# A nanobody against a bacterial HicB family protein

The target, a HicB family protein or a domain of one: MATPEQTQAARYRYSVRWSPADGEFVASVAQFPSLSWLDSDRFRARAGIRRLVSAVLLDLAESGEPVPRL

The starting nanobody: QLQLVESGGGLVQAGGSLRLSCTASGNLFKVGWFRQGPGKEREFVASIQWQQGRTYYADSVKGRFTISRDNAKNTLYLQMNSLKSEDTAVYYCAKLNPPASPELNYRPEGYNVWGKGTRVTVSS

Computed backbone of the complex, before any changes:
């Protein structure tokens, strides 16, 4: 069963692009524009940013901070 | 409640080295160092993305300062080499507010938890 944070993380808008400057894929999320995840594999970059957003959502919930709108 | 505690500041001669530490009581995502020199605004020094270890530096310190982390101790470090009088400042450890816009990654307004600071004085 997905946690509430994993469920919420899935609703945000993700993208993955190749970065010639970094020589890796860069995964990002529109609603957390300061977060990124780099990986040489596109699939791992996507999975990484999703895990990072889930962890951030848990931290925000535990501290009582609001989350970004969808 | 996340707390950040800096240590390692002191008096050092120009050309010398000093290592700052910042111990955290909670989760870290993007965390870094700012400094405030006499009569100046607080400025970005370096940051690290905790999970992947990606590092970012202000141009003024690139090549001289190294940011690093120890996951087991939940501790952030700043190794400062080839110190100059211009590096004299109070150094602050800070945690990024994750919803902040990307231009705030390098500005104090993007950070929502701060330590009390540790003073570094570089004498000639």
């Amino acid at each position: 069963m997905a946690t509430p944070e994993q469920t919420q993380a899935a609703r945000y808008r993700y993208s993955v692009r190749w970065s010639p400057a970094d020589g890796e894929f860069v995964a990002s999320v529109a609603q957390f524009p300061s977060l990124s995840w780099l990986d040489s594999d596109r699939f791992r970059a996507r999975a990484g940013i999703r895990r990072l957003v889930s962890a951030v959502l848990l931290d925000l919930a535990e501290s009582g901070e609001p989350v970004p709108r969808l | 409640q996340l707390q950040l505690v800096e240590s390692g500041g002191g008096l050092v001669q120009a050309g010398g080295s000093l290592r700052l530490s910042c111990t955290a009581s909670g989760n870290l995502f993007k965390v870094g160092w700012f400094r405030q020199g006499p009569g100046k605004e607080r400025e970005f020094v370096a940051s690290i993305q905790w999970q992947q270890g990606r590092t970012y530096y202000a141009d003024s310190v690139k090549g001289r300062f190294t940011i690093s982390r120890d996951n087991a101790k939940n501790t952030l470090y700043l190794q400062m080499n080839s110190l100059k009088s211009e590096d004299t400042a109070v150094y602050y450890c800070a945690k990024l507010n994750p919803p902040a816009s990307p231009e705030l990654n390098y500005r104090p307004e993007g950070y929502n938890v701060w330590g009390k600071g540790t003073r570094v004085t570089v004498s000639s």

The site spans a target helix bearing L52, A55, V56 and D59, strand residues E24, W37 and L38, and a loop containing F32 to S36. Binder F29 rests on the helix, while binder Q51, Q52 and R54 meet the strands. The nanobody's long CDR3 loop, including P98, covers target F32, P33 and S34. Numbering is sequential along each chain and follows no antibody scheme.

All structures and binding outcomes here are computed predictions, and none comes from an experiment. Each round is compared with the parent sequence, the best design up to that point.

## Round 1: R54Y

R54Y is predicted to leave binding essentially unchanged. Tyrosine replaces the salt bridge to target E24 with a hydrogen bond and still lies against target L38, which suggests that a positive charge is dispensable here. The parent sequence keeps arginine.

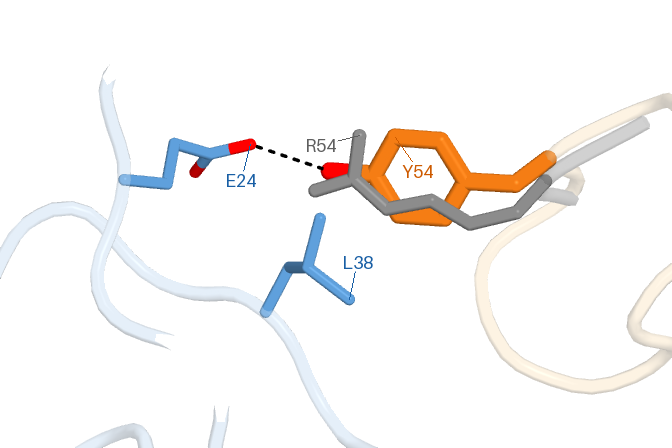
R54Y beside target E24 and L38, with the old side chain gray, the new one orange and target residues blue. The close-ups each come from a single predicted structure, whose polar contacts are dashed; only those that persist from model to model count as bonds in the text.

## Round 2: Q51R

Q51R is predicted to impair binding. Glutamine fits against target W37 and L52, whereas the variant has no reliable modelled pose. A longer, charged side chain may suit this hydrophobic patch poorly.

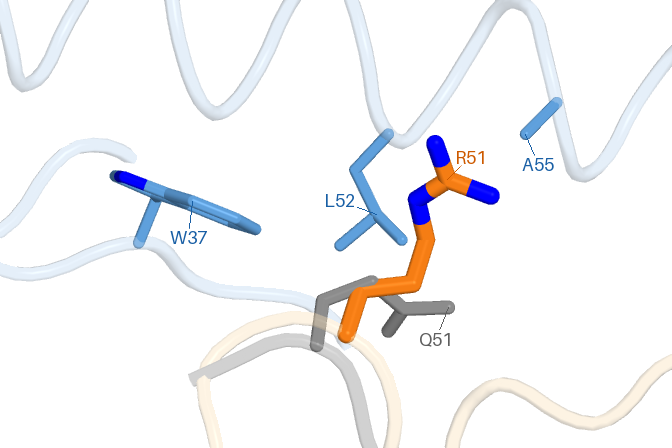
Q51R with target W37, L52 and A55.

## Round 3: Q49S, S101P and N105R

Together, Q49S, S101P and N105R are computed to be strongly unfavorable. In the parent sequence, Q49 and S101 only graze the target, while N105 hydrogen-bonds to target S34. The variant cannot be placed with confidence. Loss of that bond or a proline-constrained loop could be responsible, but the substitutions cannot be judged separately.

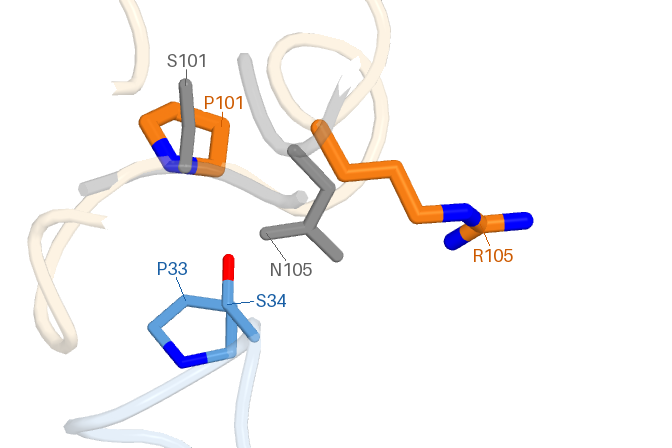
S101P and N105R near target P33 and S34.

## Round 4: P98I

P98I is predicted to improve binding. Isoleucine retains proline's contacts with target F32 and V56 and also reaches L35. Elsewhere, hydrogen bonds form from binder N27 to target D59 and from binder K30 to the backbone of target S34. The gain may reflect fuller hydrophobic packing, a resettled interface or both. I98 is carried forward.

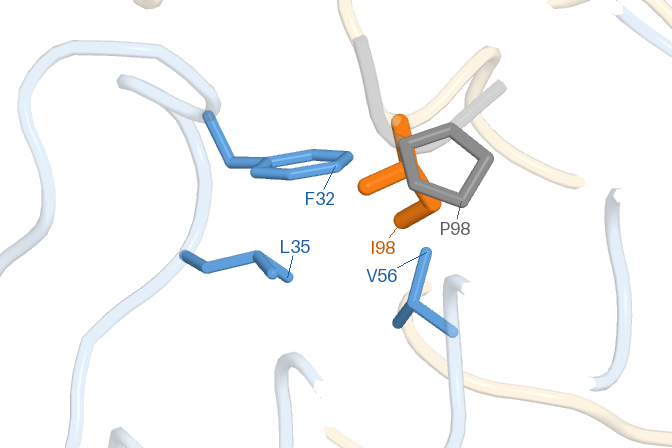
P98I among target F32, L35 and V56.

## Round 5: Q52W

Q52W is predicted to diminish binding sharply. Glutamine lies against target W37 and hydrogen-bonds to the backbone of target L38. No dependable pose emerges with tryptophan, whose bulky ring probably cannot reproduce the amide's fit along the strand.

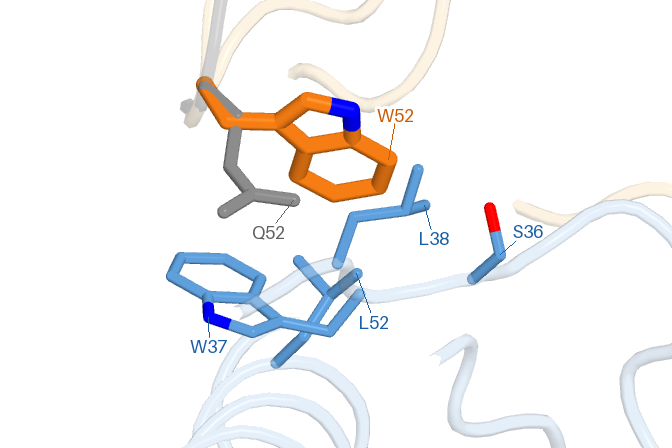
Q52W laid onto the parent's pose, with target S36, W37, L38 and L52.

## Round 6: L96R

L96R is computed to be highly unfavorable. Leucine makes only glancing contact with target S34, yet the variant lacks a convincing pose. That light contact does not explain so large an effect.

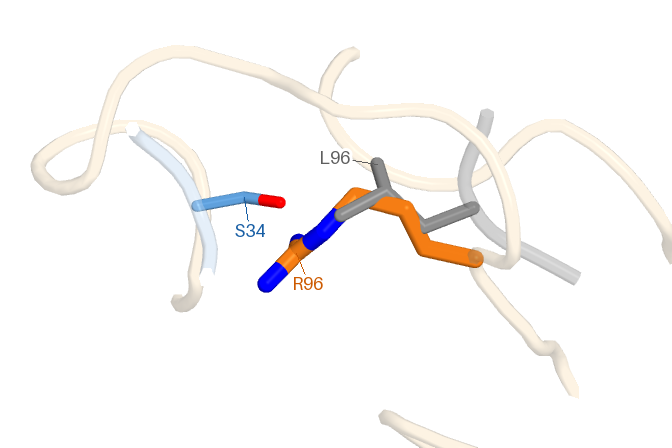
L96R next to target S34.

## Round 7: Q51L

Q51L is predicted to impair binding. Leucine keeps the contacts with target W37 and L52 and adds target R51, and binder Q49 and I98 also gain contacts. However, binder F29 leaves target L52, binder K30 loses its hydrogen bond, and binder R54 loses the salt bridge it makes to target D22 in the parent sequence. These losses may outweigh the added packing.

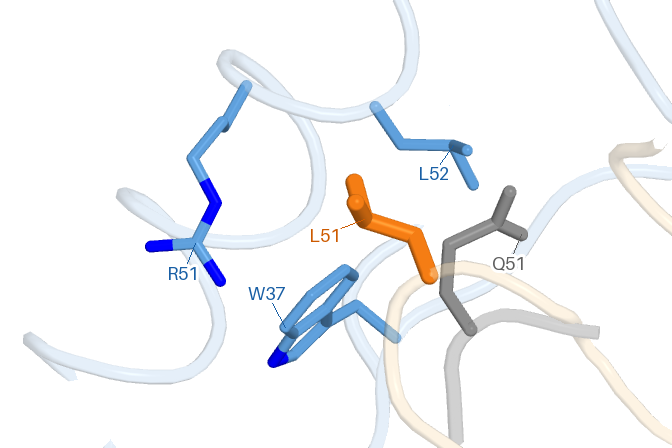
Q51L with target W37, R51 and L52.

## Round 8: F29I, R54H and P99A

The combination of F29I, R54H and P99A is computed to be unfavorable. Phenylalanine spans target L52, A55, V56 and D59, but isoleucine reaches only V56. Histidine stays on target L38 without the salt bridge to D22, and alanine gives up a faint contact with target P68. Reduced coverage of the helix is one plausible cause.

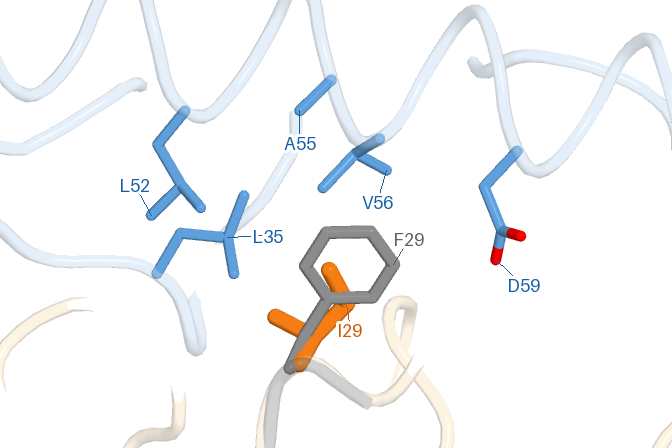
F29I with target L35, L52, A55, V56 and D59.

## Round 9: Q51Y

Q51Y is predicted to impair binding severely. Glutamine's fit against target W37 and L52 gives way to an uncertain pose. Taken with arginine and leucine, this suggests that the position prefers a neutral, polar side chain of moderate size.

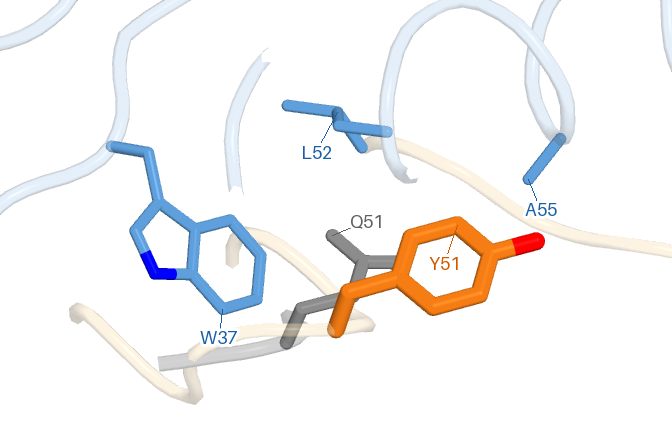
Q51Y near target W37, L52 and A55.

## Round 10: L96T, I98V and P102A

L96T, I98V and P102A are jointly predicted to diminish binding greatly. All three trim side chains that meet the target: L96 lightly at target S34, I98 at target F32, L35 and V56, and P102 at target P33. Lost nonpolar surface may be the cause, though there is no trustworthy pose to confirm it.

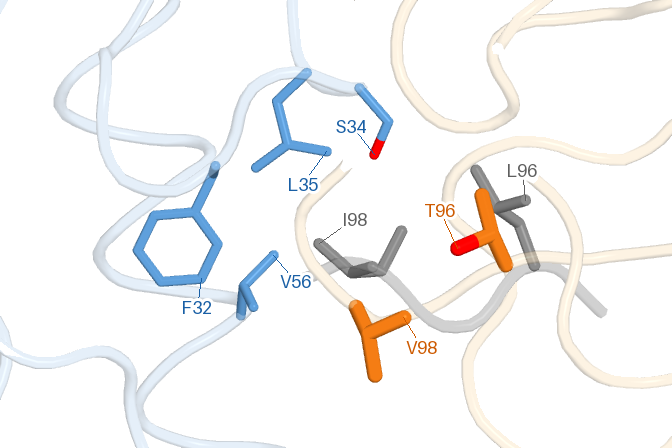
I98V and L96T with target F32, S34, L35 and V56.

## Round 11: Q51E, I98P and N105I

Combining Q51E, I98P and N105I is computed to be unfavorable. Glutamate keeps target W37 but loses L52. Proline loses target L35 while its backbone gains a hydrogen bond to S34, and binder I105 merely rests against that serine, where asparagine bonded to it. The hydrogen bonds from binder N27 and K30 also disappear, so the cost may be spread across the interface.

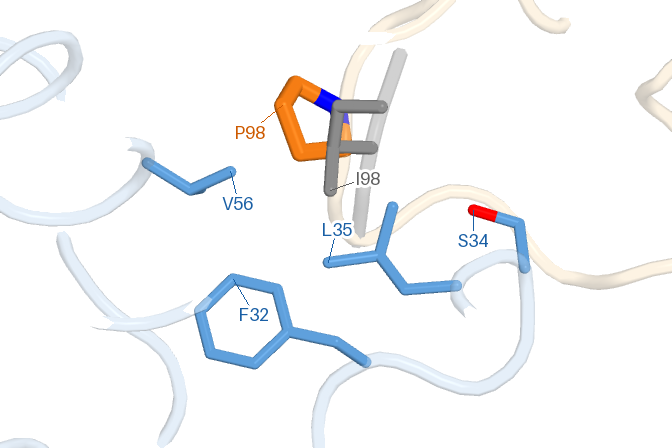
I98P beside target F32, S34, L35 and V56.

## Round 12: F29N, L96N and P102D

F29N, L96N and P102D together are predicted to impair binding heavily. Polar or charged groups replace nonpolar ones facing the target helix and target S34 and P33, and the model finds no secure pose. Burying such groups without suitable partners is costly, which may explain the result.

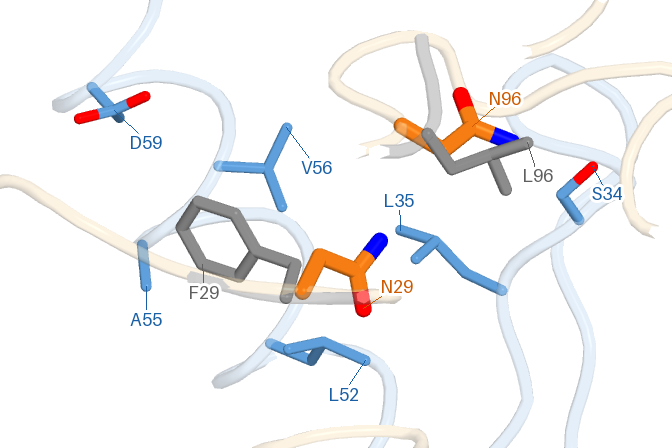
F29N and L96N laid onto the parent's pose, with target S34, L35, L52, A55, V56 and D59.

## Round 13: F29Y, I98P and P99I

As a set, F29Y, I98P and P99I are predicted to boost binding. Tyrosine covers less of the target helix, keeping V56 and D59. The restored proline retains target F32, L35 and V56 and adds backbone hydrogen bonding to S34. Binder I99 skims target Q31 to S34 and P68, a broader patch than proline reached.

Elsewhere, binder Q49 meets target W37, binder L96 settles on target S34, and binder R54 bonds to the backbone of target L38. Binder N27 and K30 lose their hydrogen bonds, and binder Q51 leaves target L52. Since I98P also appears in round 11, its value seems to depend on the accompanying residues. All three substitutions enter the parent sequence.

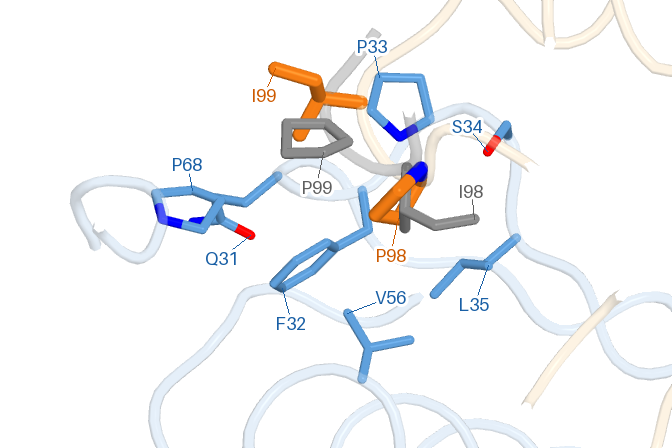
I98P and P99I with target Q31 to L35, V56 and P68.

## Round 14: Q52W, P98L and P102I

Q52W, P98L and P102I are computed to be very unfavorable in combination. Tryptophan touches target W37 and L38 but lacks glutamine's bond to the backbone. Leucine loses target F32 and the bonding to S34, while isoleucine stays on target P33. Binder R54 trades target E24 for D22 and loses its own bond to the L38 backbone. New bonds from binder N27 and Y29 to target D59 apparently cannot compensate.

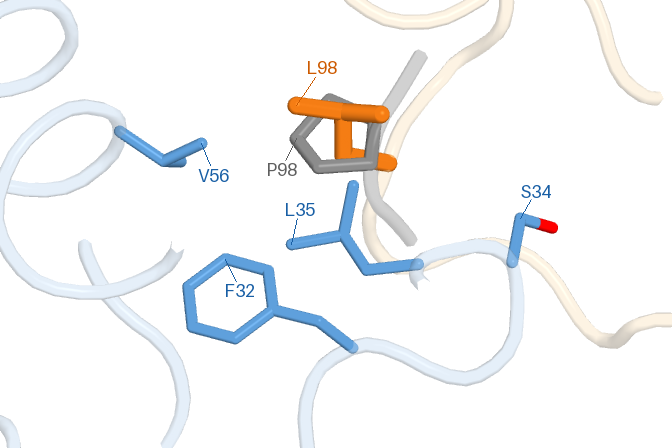
P98L among target F32, S34, L35 and V56.

## Round 15: K30N

K30N is computed to be favorable. Lysine has no stable target contact in the parent sequence, and asparagine only brushes target L35 and L52. The benefit may be indirect, as binder Y29 gains a hydrogen bond to target D59 and binder Q49 reaches target L52. A shorter, uncharged residue may also sit more easily beside leucines. N30 is retained.

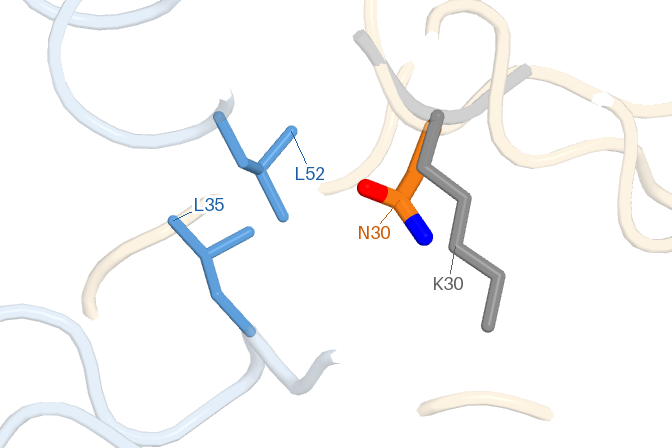
K30N near target L35 and L52.

## Round 16: Q52G, A100T and N105I

Q52G, A100T and N105I are together predicted to diminish binding steeply. Glycine bonds to target L38 through its backbone but has no side chain to cover W37. Binder positions 100 and 105 both lose hydrogen bonds to the backbone of target S34. Binder W50 takes over from Q49 at target W37 and L52, seemingly without repaying these losses.

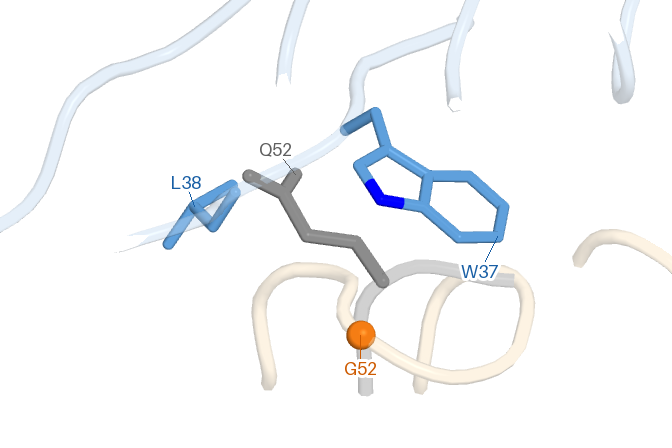
Q52G with target W37 and L38, the old binder laid onto the new pose.

## Round 17: N105T

N105T is predicted to impair binding. Asparagine hydrogen-bonds to the backbone of target S34, whereas threonine only leans against that residue. Its shorter reach probably leaves the hydroxyl unable to replace the amide.

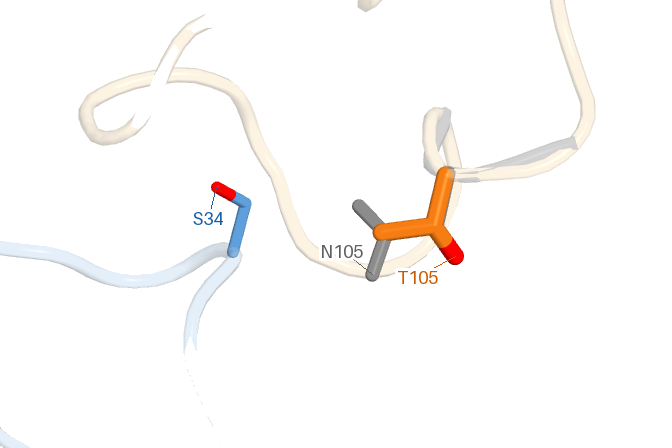
N105T beside target S34.

## Round 18: R54E, N97H and P98A

The set R54E, N97H and P98A is computed to be strongly unfavorable. Glutamate gives up arginine's contacts with target E24 and L38 and brings negative charge near target D22, where repulsion is likely. Binder positions 97 and 98 lose their backbone bonds to target S34. Histidine grazes target E65, and alanine leaves target F32, L35 and V56 for L60, suggesting a displaced loop.

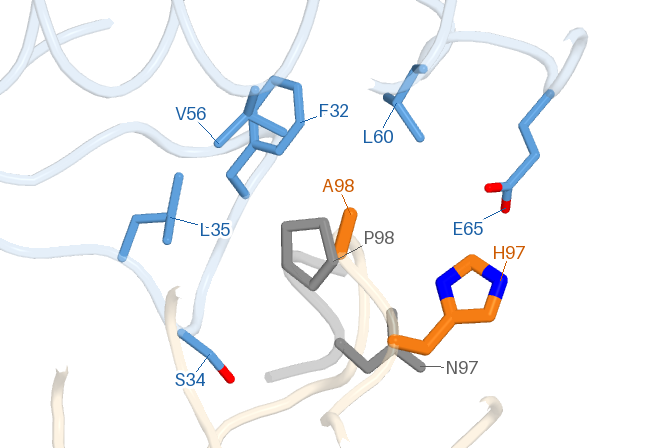
P98A and N97H with target F32, S34, L35, V56, L60 and E65.

## The resulting design

The best sequence overall: QLQLVESGGGLVQAGGSLRLSCTASGNLYNVGWFRQGPGKEREFVASIQWQQGRTYYADSVKGRFTISRDNAKNTLYLQMNSLKSEDTAVYYCAKLNPIASPELNYRPEGYNVWGKGTRVTVSS

It differs from the start by F29Y, K30N and P99I, with proline back at position 98. It is predicted to bind far better, and its interface is modelled with confidence.

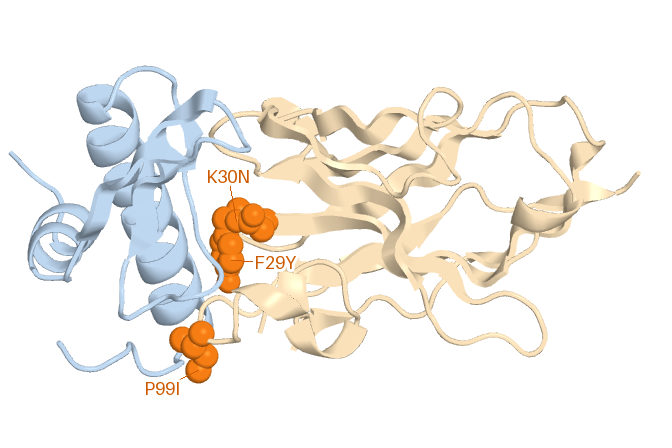
The final complex, with the target pale blue, the binder pale orange and side chains that differ from the start as orange spheres.

## What the target asks of a binder

On the target helix, the predictions favor an aromatic residue at binder position 29. In the final design, tyrosine covers target L52 and V56 and hydrogen-bonds to D59, which also forms a salt bridge with binder K95. At binder position 30, asparagine is preferred to lysine.

Along the strands, they favor glutamine at binder positions 51 and 52, both against target W37, with the latter bonding to the L38 backbone. Binder position 54 accepts arginine or tyrosine as a partner for target E24.

At the target loop, they favor proline or isoleucine at binder position 98, depending on context, against target F32, L35 and V56. Target S34 is best held by hydrogen bonds from the CDR3 backbone and binder N105.

The predictions disfavor large aromatics at binder positions 51 and 52, arginine at 96, and threonine at 105. Negative charge at 54 and smaller or more polar residues across the nonpolar contacts also look costly, although that evidence comes only from combined substitutions.